# Side-chain swaps in a minibinder against a Fluviicola DUF695 protein

The target is a DUF695 domain-containing protein from Fluviicola, possibly a single domain of the full protein. Its binding site centres on an exposed β-strand and the loop that follows it. All structures and binding effects described here are computed, and none is measured.

Target sequence: MNLFGFFQRKKKKATNENITHMDENHLVVIQFFYGIEDLNELHELEKQLDSNIKDSELGKYEGHDISMDFGDGYLYFNGKNADQIFQSIKPILEQHYFMDKSVATLRFGSFENPAAEERDFLIRFSKLQEN

Starting binder, 71 residues: MRLEVIAERRVGDVPFEIARSDGRLYLVILRSTLERLPPEDRREFREAAIALGAVRQVPSPDPEQVYFLLR

Folding the sequences together gives this model.
């Protein structure tokens, strides 16, 4: 599966002559399992993510991809710095129980840059357990 | 990429479009239409969309629309 296929389709019309620039177009994709009967909780998360990334001017939240049975899903972000994007959204993701065990994949370059480094990070729900 | 609308359809009173882009078919519905539905009606619409071939809900370039990728 092409984890970054959404970005490939979005950037399909880039000119051939501009592929030599240093790549400051980074991507972040969150892969998660949702498992809830409606999208209300996902929409609440999305409002927080969208507001956060706009307020911080770190990039753009592009939306979600989710299977029709509300199982596996993906959240898409892009901007100049994948580390900064991820550090800003990670606390938000950690507040939502259905994001437990999701995986963030950071790509330090555009889809068109085959040399771009990728890193994966596990996300855990941060609610404290008091016994 | 621009979608080419190829059909306008309904499930009950819920209108939507079938559109083509880049060799793929999409079911397109207004977000406000979908959000106003009671939970039972949203579930029924989703089941009808699956019967029409919907496999994923995908990002929309228009925030006022919801896109379902069709098989």
């Amino acid at each position: 599966m092409n984890l970054f296929g959404f970005f490939q389709r979005k950037k399909k019309k880039a000119t051939n002559e501009n592929i030599t620039h240093m790549d400051e177009n980074h991507l972040v994709v969150i892969q998660f399992f949702y498992g809830i009967e409606d999208l209300n909780e996902l929409h609440e998360l999305e409002k927080q993510l969208d507001s956060n990334i706009k307020d911080s001017e770190l990039g753009k939240y592009e939306g979600h991809d989710i299977s029709m049975d509300f199982g596996d899903g993906y959240l898409y972000f892009n901007g100049k710095n994948a580390d900064q994007i991820f550090q800003s959204i990670k606390p938000i993701l950690e507040q939502h129980y259905f994001m437990d065990k999701s995986v963030a994949t950071l790509r330090f370059g555009s889809f068109e840059n085959p040399a771009a480094e990728e890193r994966d990070f596990l996300i855990r729900f941060s609610k404290l357990q008091e016994n | 990429m621009r979608l080419e609308v190829i059909a306008e359809r309904r499930v009950g009173d819920v209108p939507f479009e079938i559109a083509r882009s880049d060799g793929r078919l999409y079911l397109v519905i207004l977000r406000s239409t979908l959000e106003r539905l009671p939970p039972e009606d949203r579930r029924e619409f989703r089941e009808a969309a699956i019967a029409l071939g919907a496999v994923r809900q995908v990002p929309s370039p228009d925030p006022e629309q919801v896109y379902f990728l069709l098989r």

At the start, the binder's fourth strand pairs with the target through backbone hydrogen bonds from Val55 to target Met68 and from Gln57 to target Ile66. Binder Arg56 and Pro59 also touch the site, and the binder's second helix lies against target Met68 and Phe70. Every swap is made in the binder, and each design is compared with the parent sequence, the best one up to that point.

## 1. Val55 to Thr, Gln57 to Tyr, Pro59 to Leu

These swaps are predicted to weaken binding greatly, and no reliable complex emerges. In the parent, Val55 and Gln57 pair with the target's strand and loop, while Pro59 rests against target Phe6, His64, Asp65 and Tyr76. Larger side chains at 57 and 59 may fit poorly, but the effects cannot be separated.

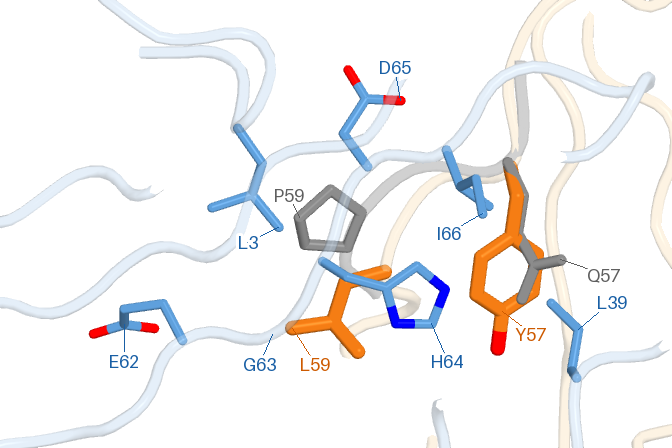
Pro59 to Leu and Gln57 to Tyr near target His64, Asp65 and Ile66, with old side chains gray, new ones orange and target residues blue. The close-ups each come from a single predicted structure, whose polar contacts are dashed; the text goes by what most predictions agree on, which may be fewer bonds.

## 2. Val55 to Ala

Predicted affinity is essentially unchanged, and the parent sequence stays. Alanine keeps the hydrogen bond to target Met68, as expected for a bond made by the main chain. Binder Arg46 gains a hydrogen bond to the Met68 backbone without evident benefit.

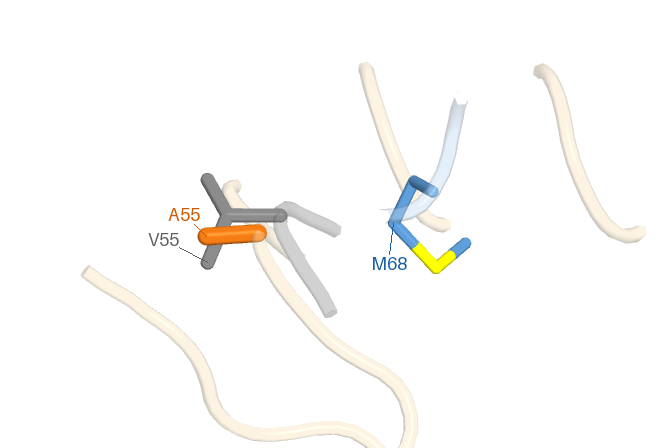
Val55 to Ala beside target Met68.

## 3. Glu35 to Asp, Ile50 to Val, Arg56 to Leu

This combination is predicted to be severely damaging and yields no dependable binding mode. Glu35 has no lasting target contact, and Ile50 touches target Met68. Arg56 forms salt bridges with target Asp65 and Asp72, which leucine cannot make, so that swap is the likeliest cause, though it is not isolated.

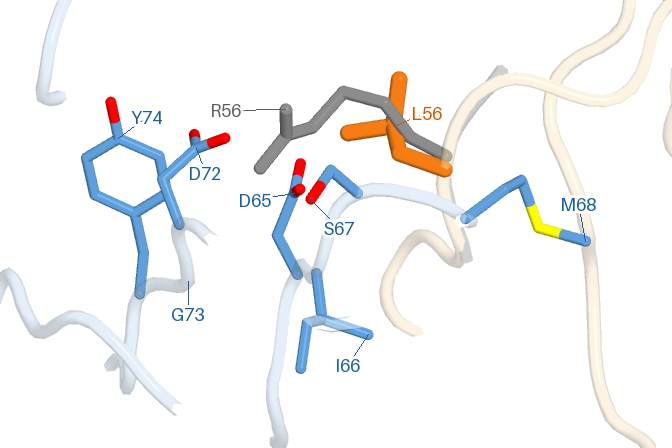
Arg56 to Leu, overlaid on the parent's pose, near target Asp65, Ser67 and Asp72.

## 4. Gln57 to Glu

Predicted affinity rises sharply, and this design becomes the parent sequence. Glutamate keeps the hydrogen bond to target His64 and the backbone pairing with Ile66, and now also lies closely against His64. A carboxylate may be a better partner than an amide for the histidine ring, particularly if the ring carries some positive charge. Elsewhere, binder Arg24 comes to rest against target Arg9.

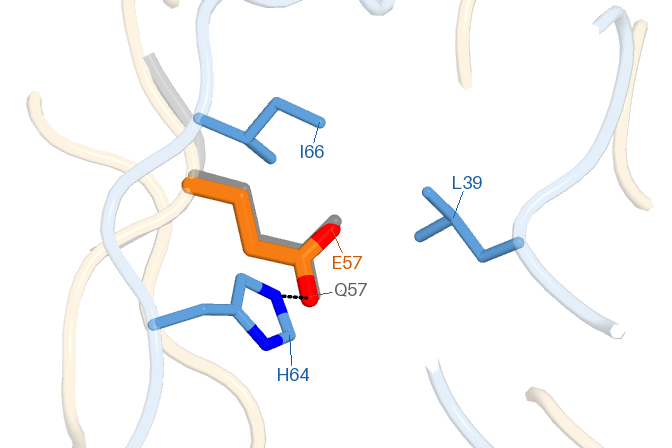
Gln57 to Glu with target Leu39, His64 and Ile66.

## 5. Tyr26 to Phe, Pro59 to Arg

The pair is predicted to diminish binding and is dropped. Phe26 loses the tyrosine's faint contact with target Arg9. Arg59 reaches target Glu62 and adds a backbone hydrogen bond to His64, but gives up proline's contacts with Phe6 and Asp65. Binder Arg24 also leaves Arg9. The new bond apparently does not repay these losses.

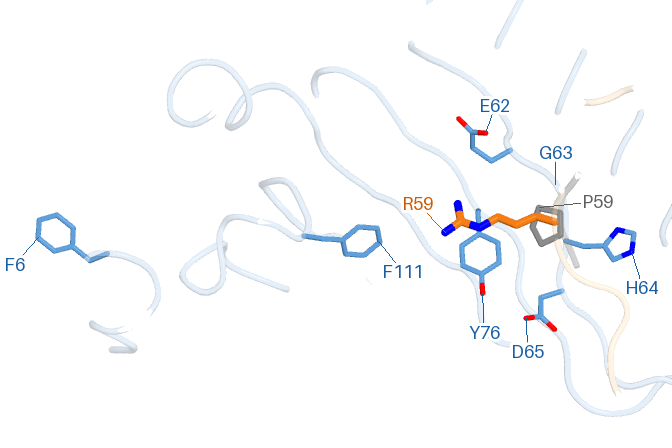
Pro59 to Arg among target Phe6, Glu62, His64 and Tyr76.

## 6. Arg56 to Gly

This single swap is predicted to destabilize the complex severely, leaving no credible pose. Arg56 lies along target Asp65, Ile66 and Ser67, forms salt bridges with Asp65 and Asp72, and hydrogen-bonds to the Asp72 backbone. Glycine removes the side chain behind these contacts and may also loosen the binder's strand.

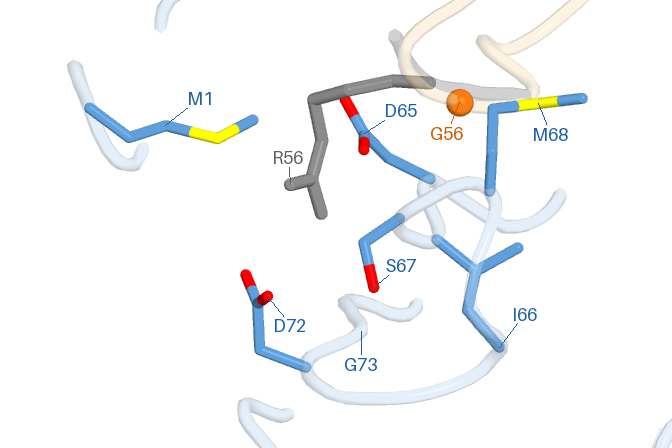
Arg56 to Gly, superimposed on the parent's pose, with target Asp65, Ser67 and Asp72.

## 7. Arg36 to Ser, Glu47 to Arg, Val55 to Thr

Together these swaps are predicted to strengthen binding, and all three enter the parent sequence. The contacts do not explain the gain. Helix positions 36 and 47 have no persistent target partner before or after, and Thr55 makes the same backbone bond to target Met68 as valine.

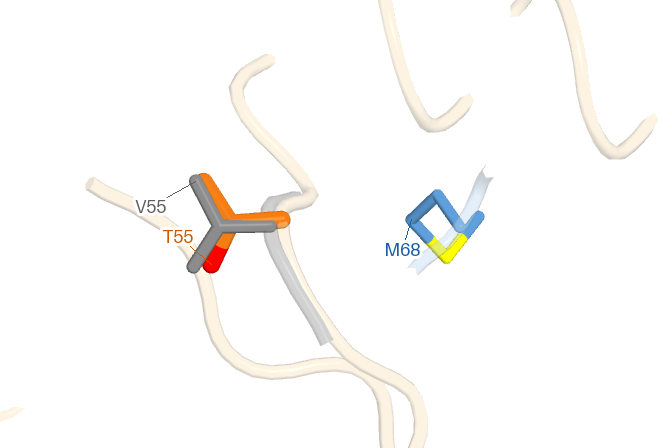
Val55 to Thr next to target Met68.

## 8. Arg46 to Glu, Glu57 to Lys

Predicted affinity falls steeply, and the binder finds no trustworthy placement. Both swaps reverse a charge at the interface. In the parent, Arg46 covers target Met68 and Phe70, and Glu57 hydrogen-bonds to target His64. Lysine is plausibly a poor partner for that histidine, but either swap could be responsible.

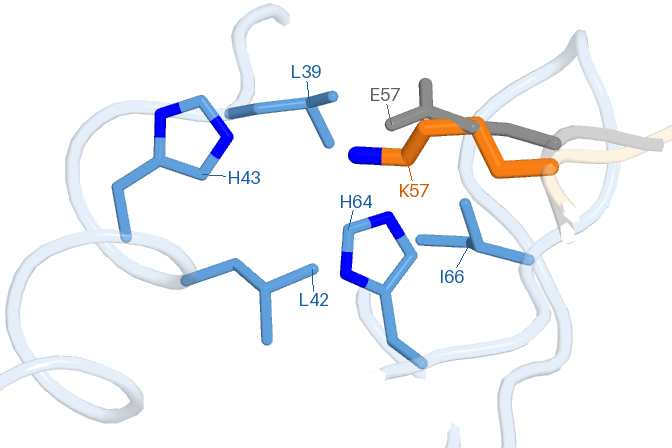
Glu57 to Lys, set on the parent's pose, near target His43, His64 and Ile66.

## 9. Ala49 to Leu, Glu57 to Gln, Pro59 to Gln

This design is predicted to weaken binding greatly. Leu49 makes fuller contact with target Met68 than alanine does, but Gln57 loses its hold on target His64 and leans on Ile66. Gln59 gains a backbone bond to His64 while abandoning Phe6, Asp65 and Tyr76. Undoing the favorable swap of design 4 probably accounts for part of the decline.

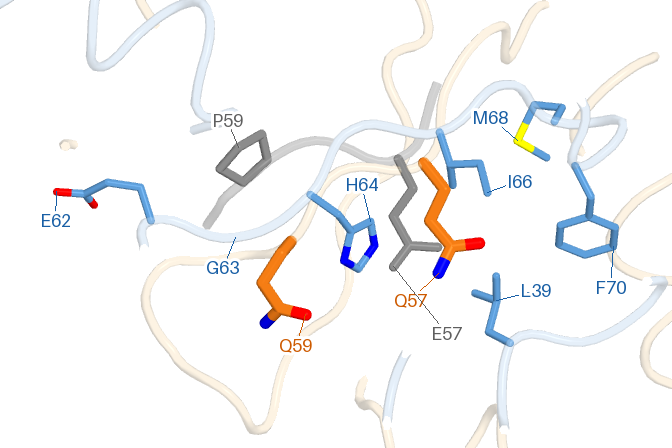
Glu57 to Gln and Pro59 to Gln beside target Gly63, His64 and Ile66.

## 10. Arg43 to Lys, Arg46 to Phe, Ile50 to Tyr

These helix swaps are predicted to be highly damaging, with no well-defined complex. Arg43 has no regular target contact, whereas Arg46 and Ile50 both meet target Met68, and Arg46 also meets Phe70. Although that patch is hydrophobic, two rigid aromatic rings may crowd it.

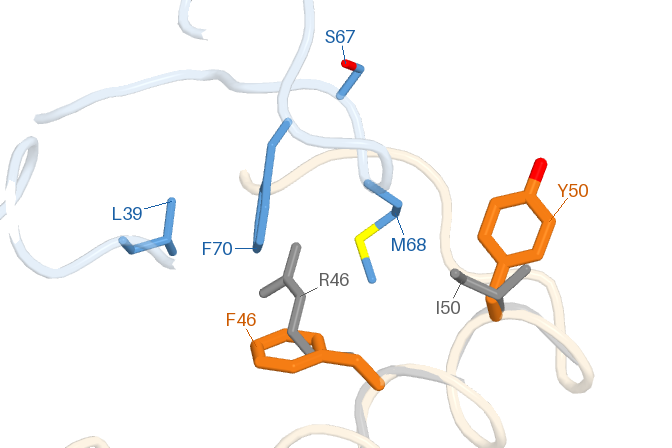
Arg46 to Phe and Ile50 to Tyr, overlaid on the parent's pose, by target Met68 and Phe70.

## 11. Arg56 to Ile

The swap is predicted to diminish binding drastically, and again no reliable pose results. Isoleucine suits a β-strand but cannot form salt bridges with target Asp65 and Asp72. Its failure alongside glycine's suggests that the position needs arginine's charge and reach, beyond bulk or strand preference.

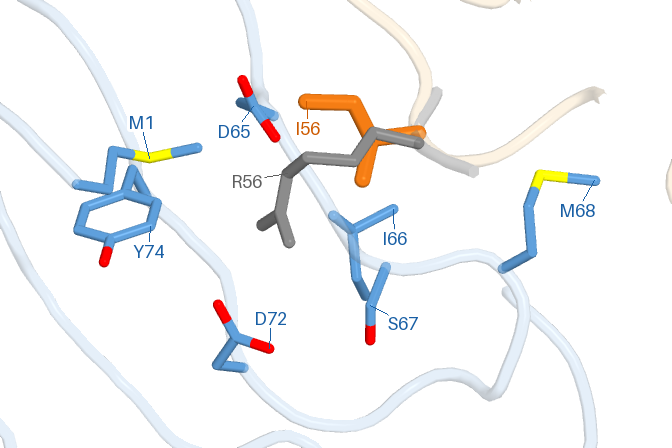
Arg56 to Ile, placed on the parent's pose, facing target Asp65, Ser67 and Asp72.

## 12. Pro59 to Arg, Phe68 to Glu

The two swaps are predicted to destabilize the complex markedly. Arg59 again bonds to the target His64 backbone but loses Phe6, Asp65 and Tyr76. Binder Glu68 gives up the phenylalanine's contact with target Met68, the pose shifts, and binder Glu57 no longer lies against His64. The drop exceeds that of design 5, hinting that charge at binder position 68 adds a penalty, although the designs differ elsewhere too.

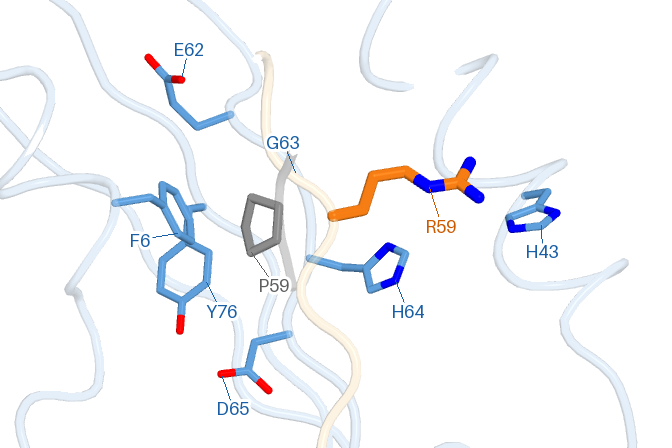
Pro59 to Arg near target Phe6, His64, Asp65 and Tyr76.

## 13. Arg31 to Leu, Arg43 to Leu, Val58 to Ile

Predicted affinity falls, and the parent sequence is retained. Leu31 loses a glancing contact with target His43, position 43 of the binder stays clear of the target, and Ile58 only grazes target His64 and Asp65, as valine does. Such small contact changes leave the decline unexplained.

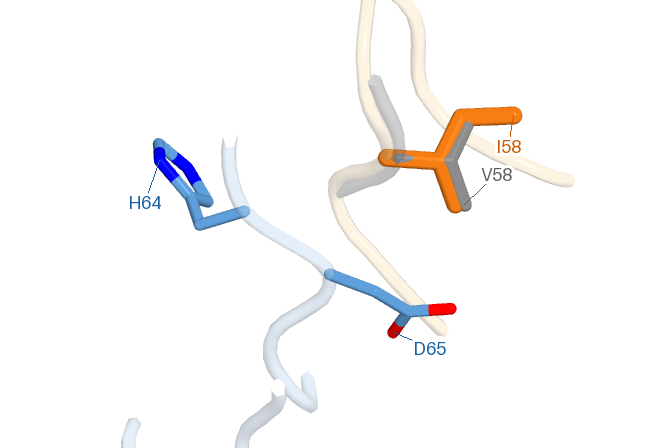
Val58 to Ile alongside target His64 and Asp65.

## 14. Arg24 to Asn, Arg56 to Lys

This pair is predicted to weaken binding. Asn24 removes a positive charge near target Arg9, but Lys56 brings one close to that same residue. Lysine keeps the salt bridge to target Asp65 while losing Asp72, Ile66 and Ser67, and the packing of binder Glu57 and Pro59 changes too. The loss is milder than with uncharged residues at 56, suggesting that charge alone does part of arginine's job.

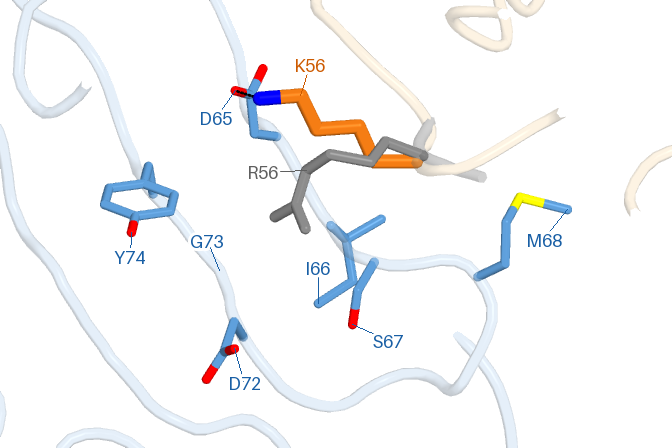
Arg56 to Lys with target Asp65, Ser67 and Asp72.

## 15. Val11 to Pro, Thr55 to Val

These swaps are predicted to be tolerated, with no real gain, so neither is kept. Position 11 stays away from the target, and Val55 preserves the backbone bond to target Met68. Unless the two effects cancel, threonine is probably not the source of the gain in design 7.

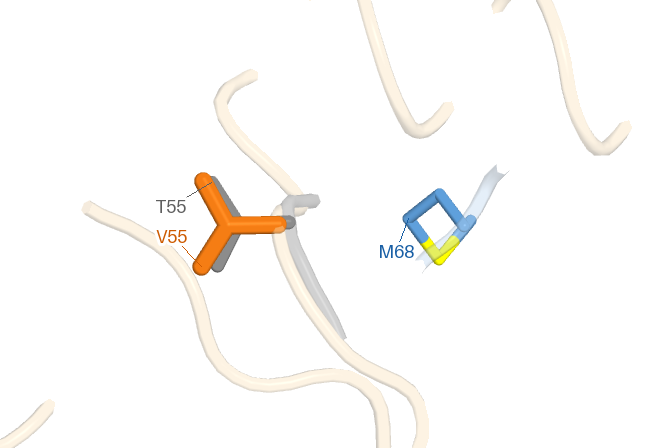
Thr55 to Val beside target Met68.

## 16. Arg31 to Ala, Glu57 to Lys

The design is predicted to diminish binding severely and has no convincing pose. Arg31 only brushes target His43, whereas Glu57 engages target His64 directly. Lys57 is shared with design 8, which fares similarly, pointing to the charge reversal even though it is never tested alone.

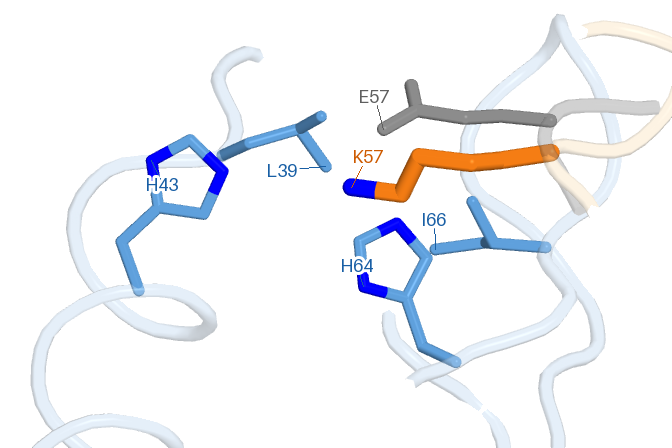
Glu57 to Lys, superimposed on the parent's pose, with target Leu39, His43 and His64.

## 17. Ser60 to Ala, Tyr67 to Leu

This pair is predicted to be advantageous, and both swaps join the parent sequence. Neither loop position 60 nor strand position 67 has a lasting target contact before or after. An effect on the binder's own fold is possible, but the interface offers no explanation.

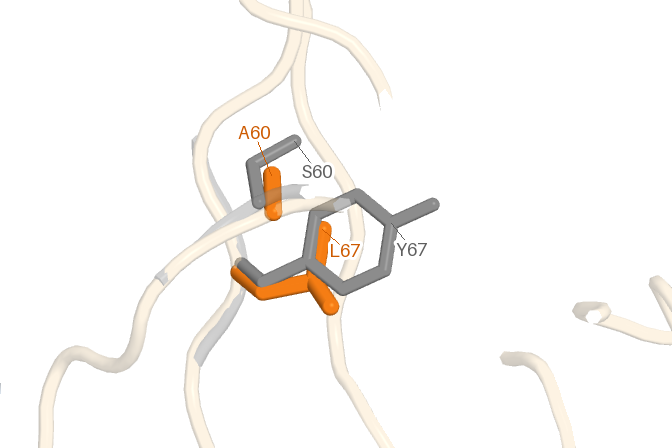
Ser60 to Ala and Tyr67 to Leu, with no target residue near enough to draw.

## 18. Arg2 to Ile, Ala49 to Tyr, Thr55 to Phe

Predicted affinity falls sharply, and no dependable complex forms. In the parent, Arg2 skims target Lys13, Ala49 skims target Met68, and Thr55 bonds to the Met68 backbone. Two aromatic rings in this region may obstruct strand pairing, though no swap can be singled out.

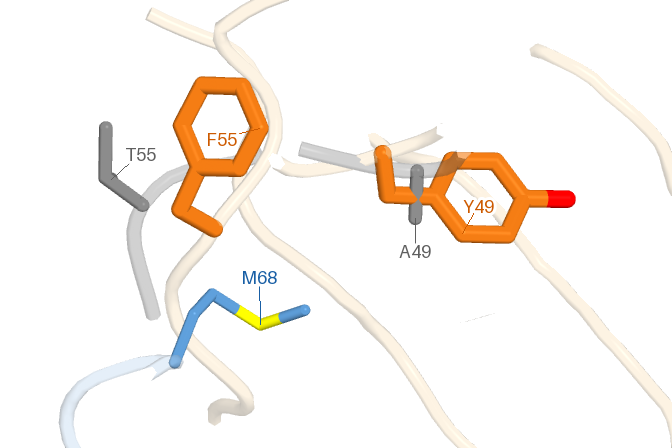
Thr55 to Phe and Ala49 to Tyr, set on the parent's pose, around target Met68.

## The resulting binder and what the target favors

Design 17 is the best overall, with a confidently modelled interface and far stronger predicted binding than the start. It carries Arg36 to Ser, Glu47 to Arg, Val55 to Thr, Gln57 to Glu, Ser60 to Ala and Tyr67 to Leu.

Final sequence: MRLEVIAERRVGDVPFEIARSDGRLYLVILRSTLESLPPEDRREFRRAAIALGATREVPAPDPEQVLFLLR

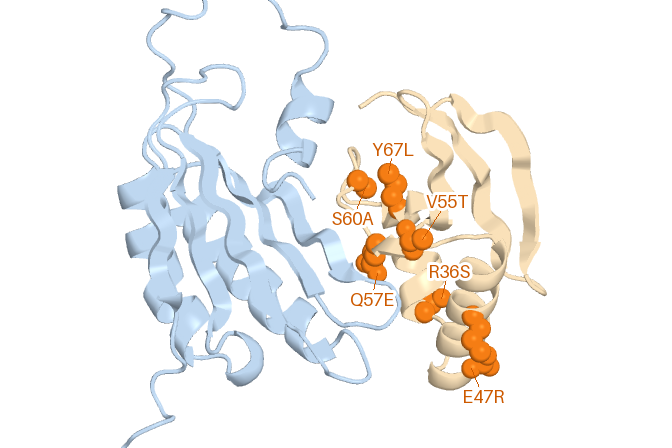
The final complex, with the target pale blue, the binder pale orange and side chains that differ from the start as orange spheres.

The predictions favor a binder strand paired with the backbone of target Ile66 and Met68. On that strand, position 56 needs arginine to span target Asp65 and Asp72, and position 57 does best with glutamate against target His64. Position 55 binds through its backbone and accepts alanine, valine or threonine. Proline is favored at 59, against target Phe6 and Tyr76, although its replacements are only tested alongside other swaps. Binder Arg46, Ile50, Ala54 and Phe68 surround target Met68, with Arg46 extending to Phe70.

The predictions argue against uncharged residues at 56 and, less directly, against lysine at 56 or 57, a charge at binder position 68, and added aromatic rings around target Met68. They also give no support to trading proline's packing for an extra backbone hydrogen bond.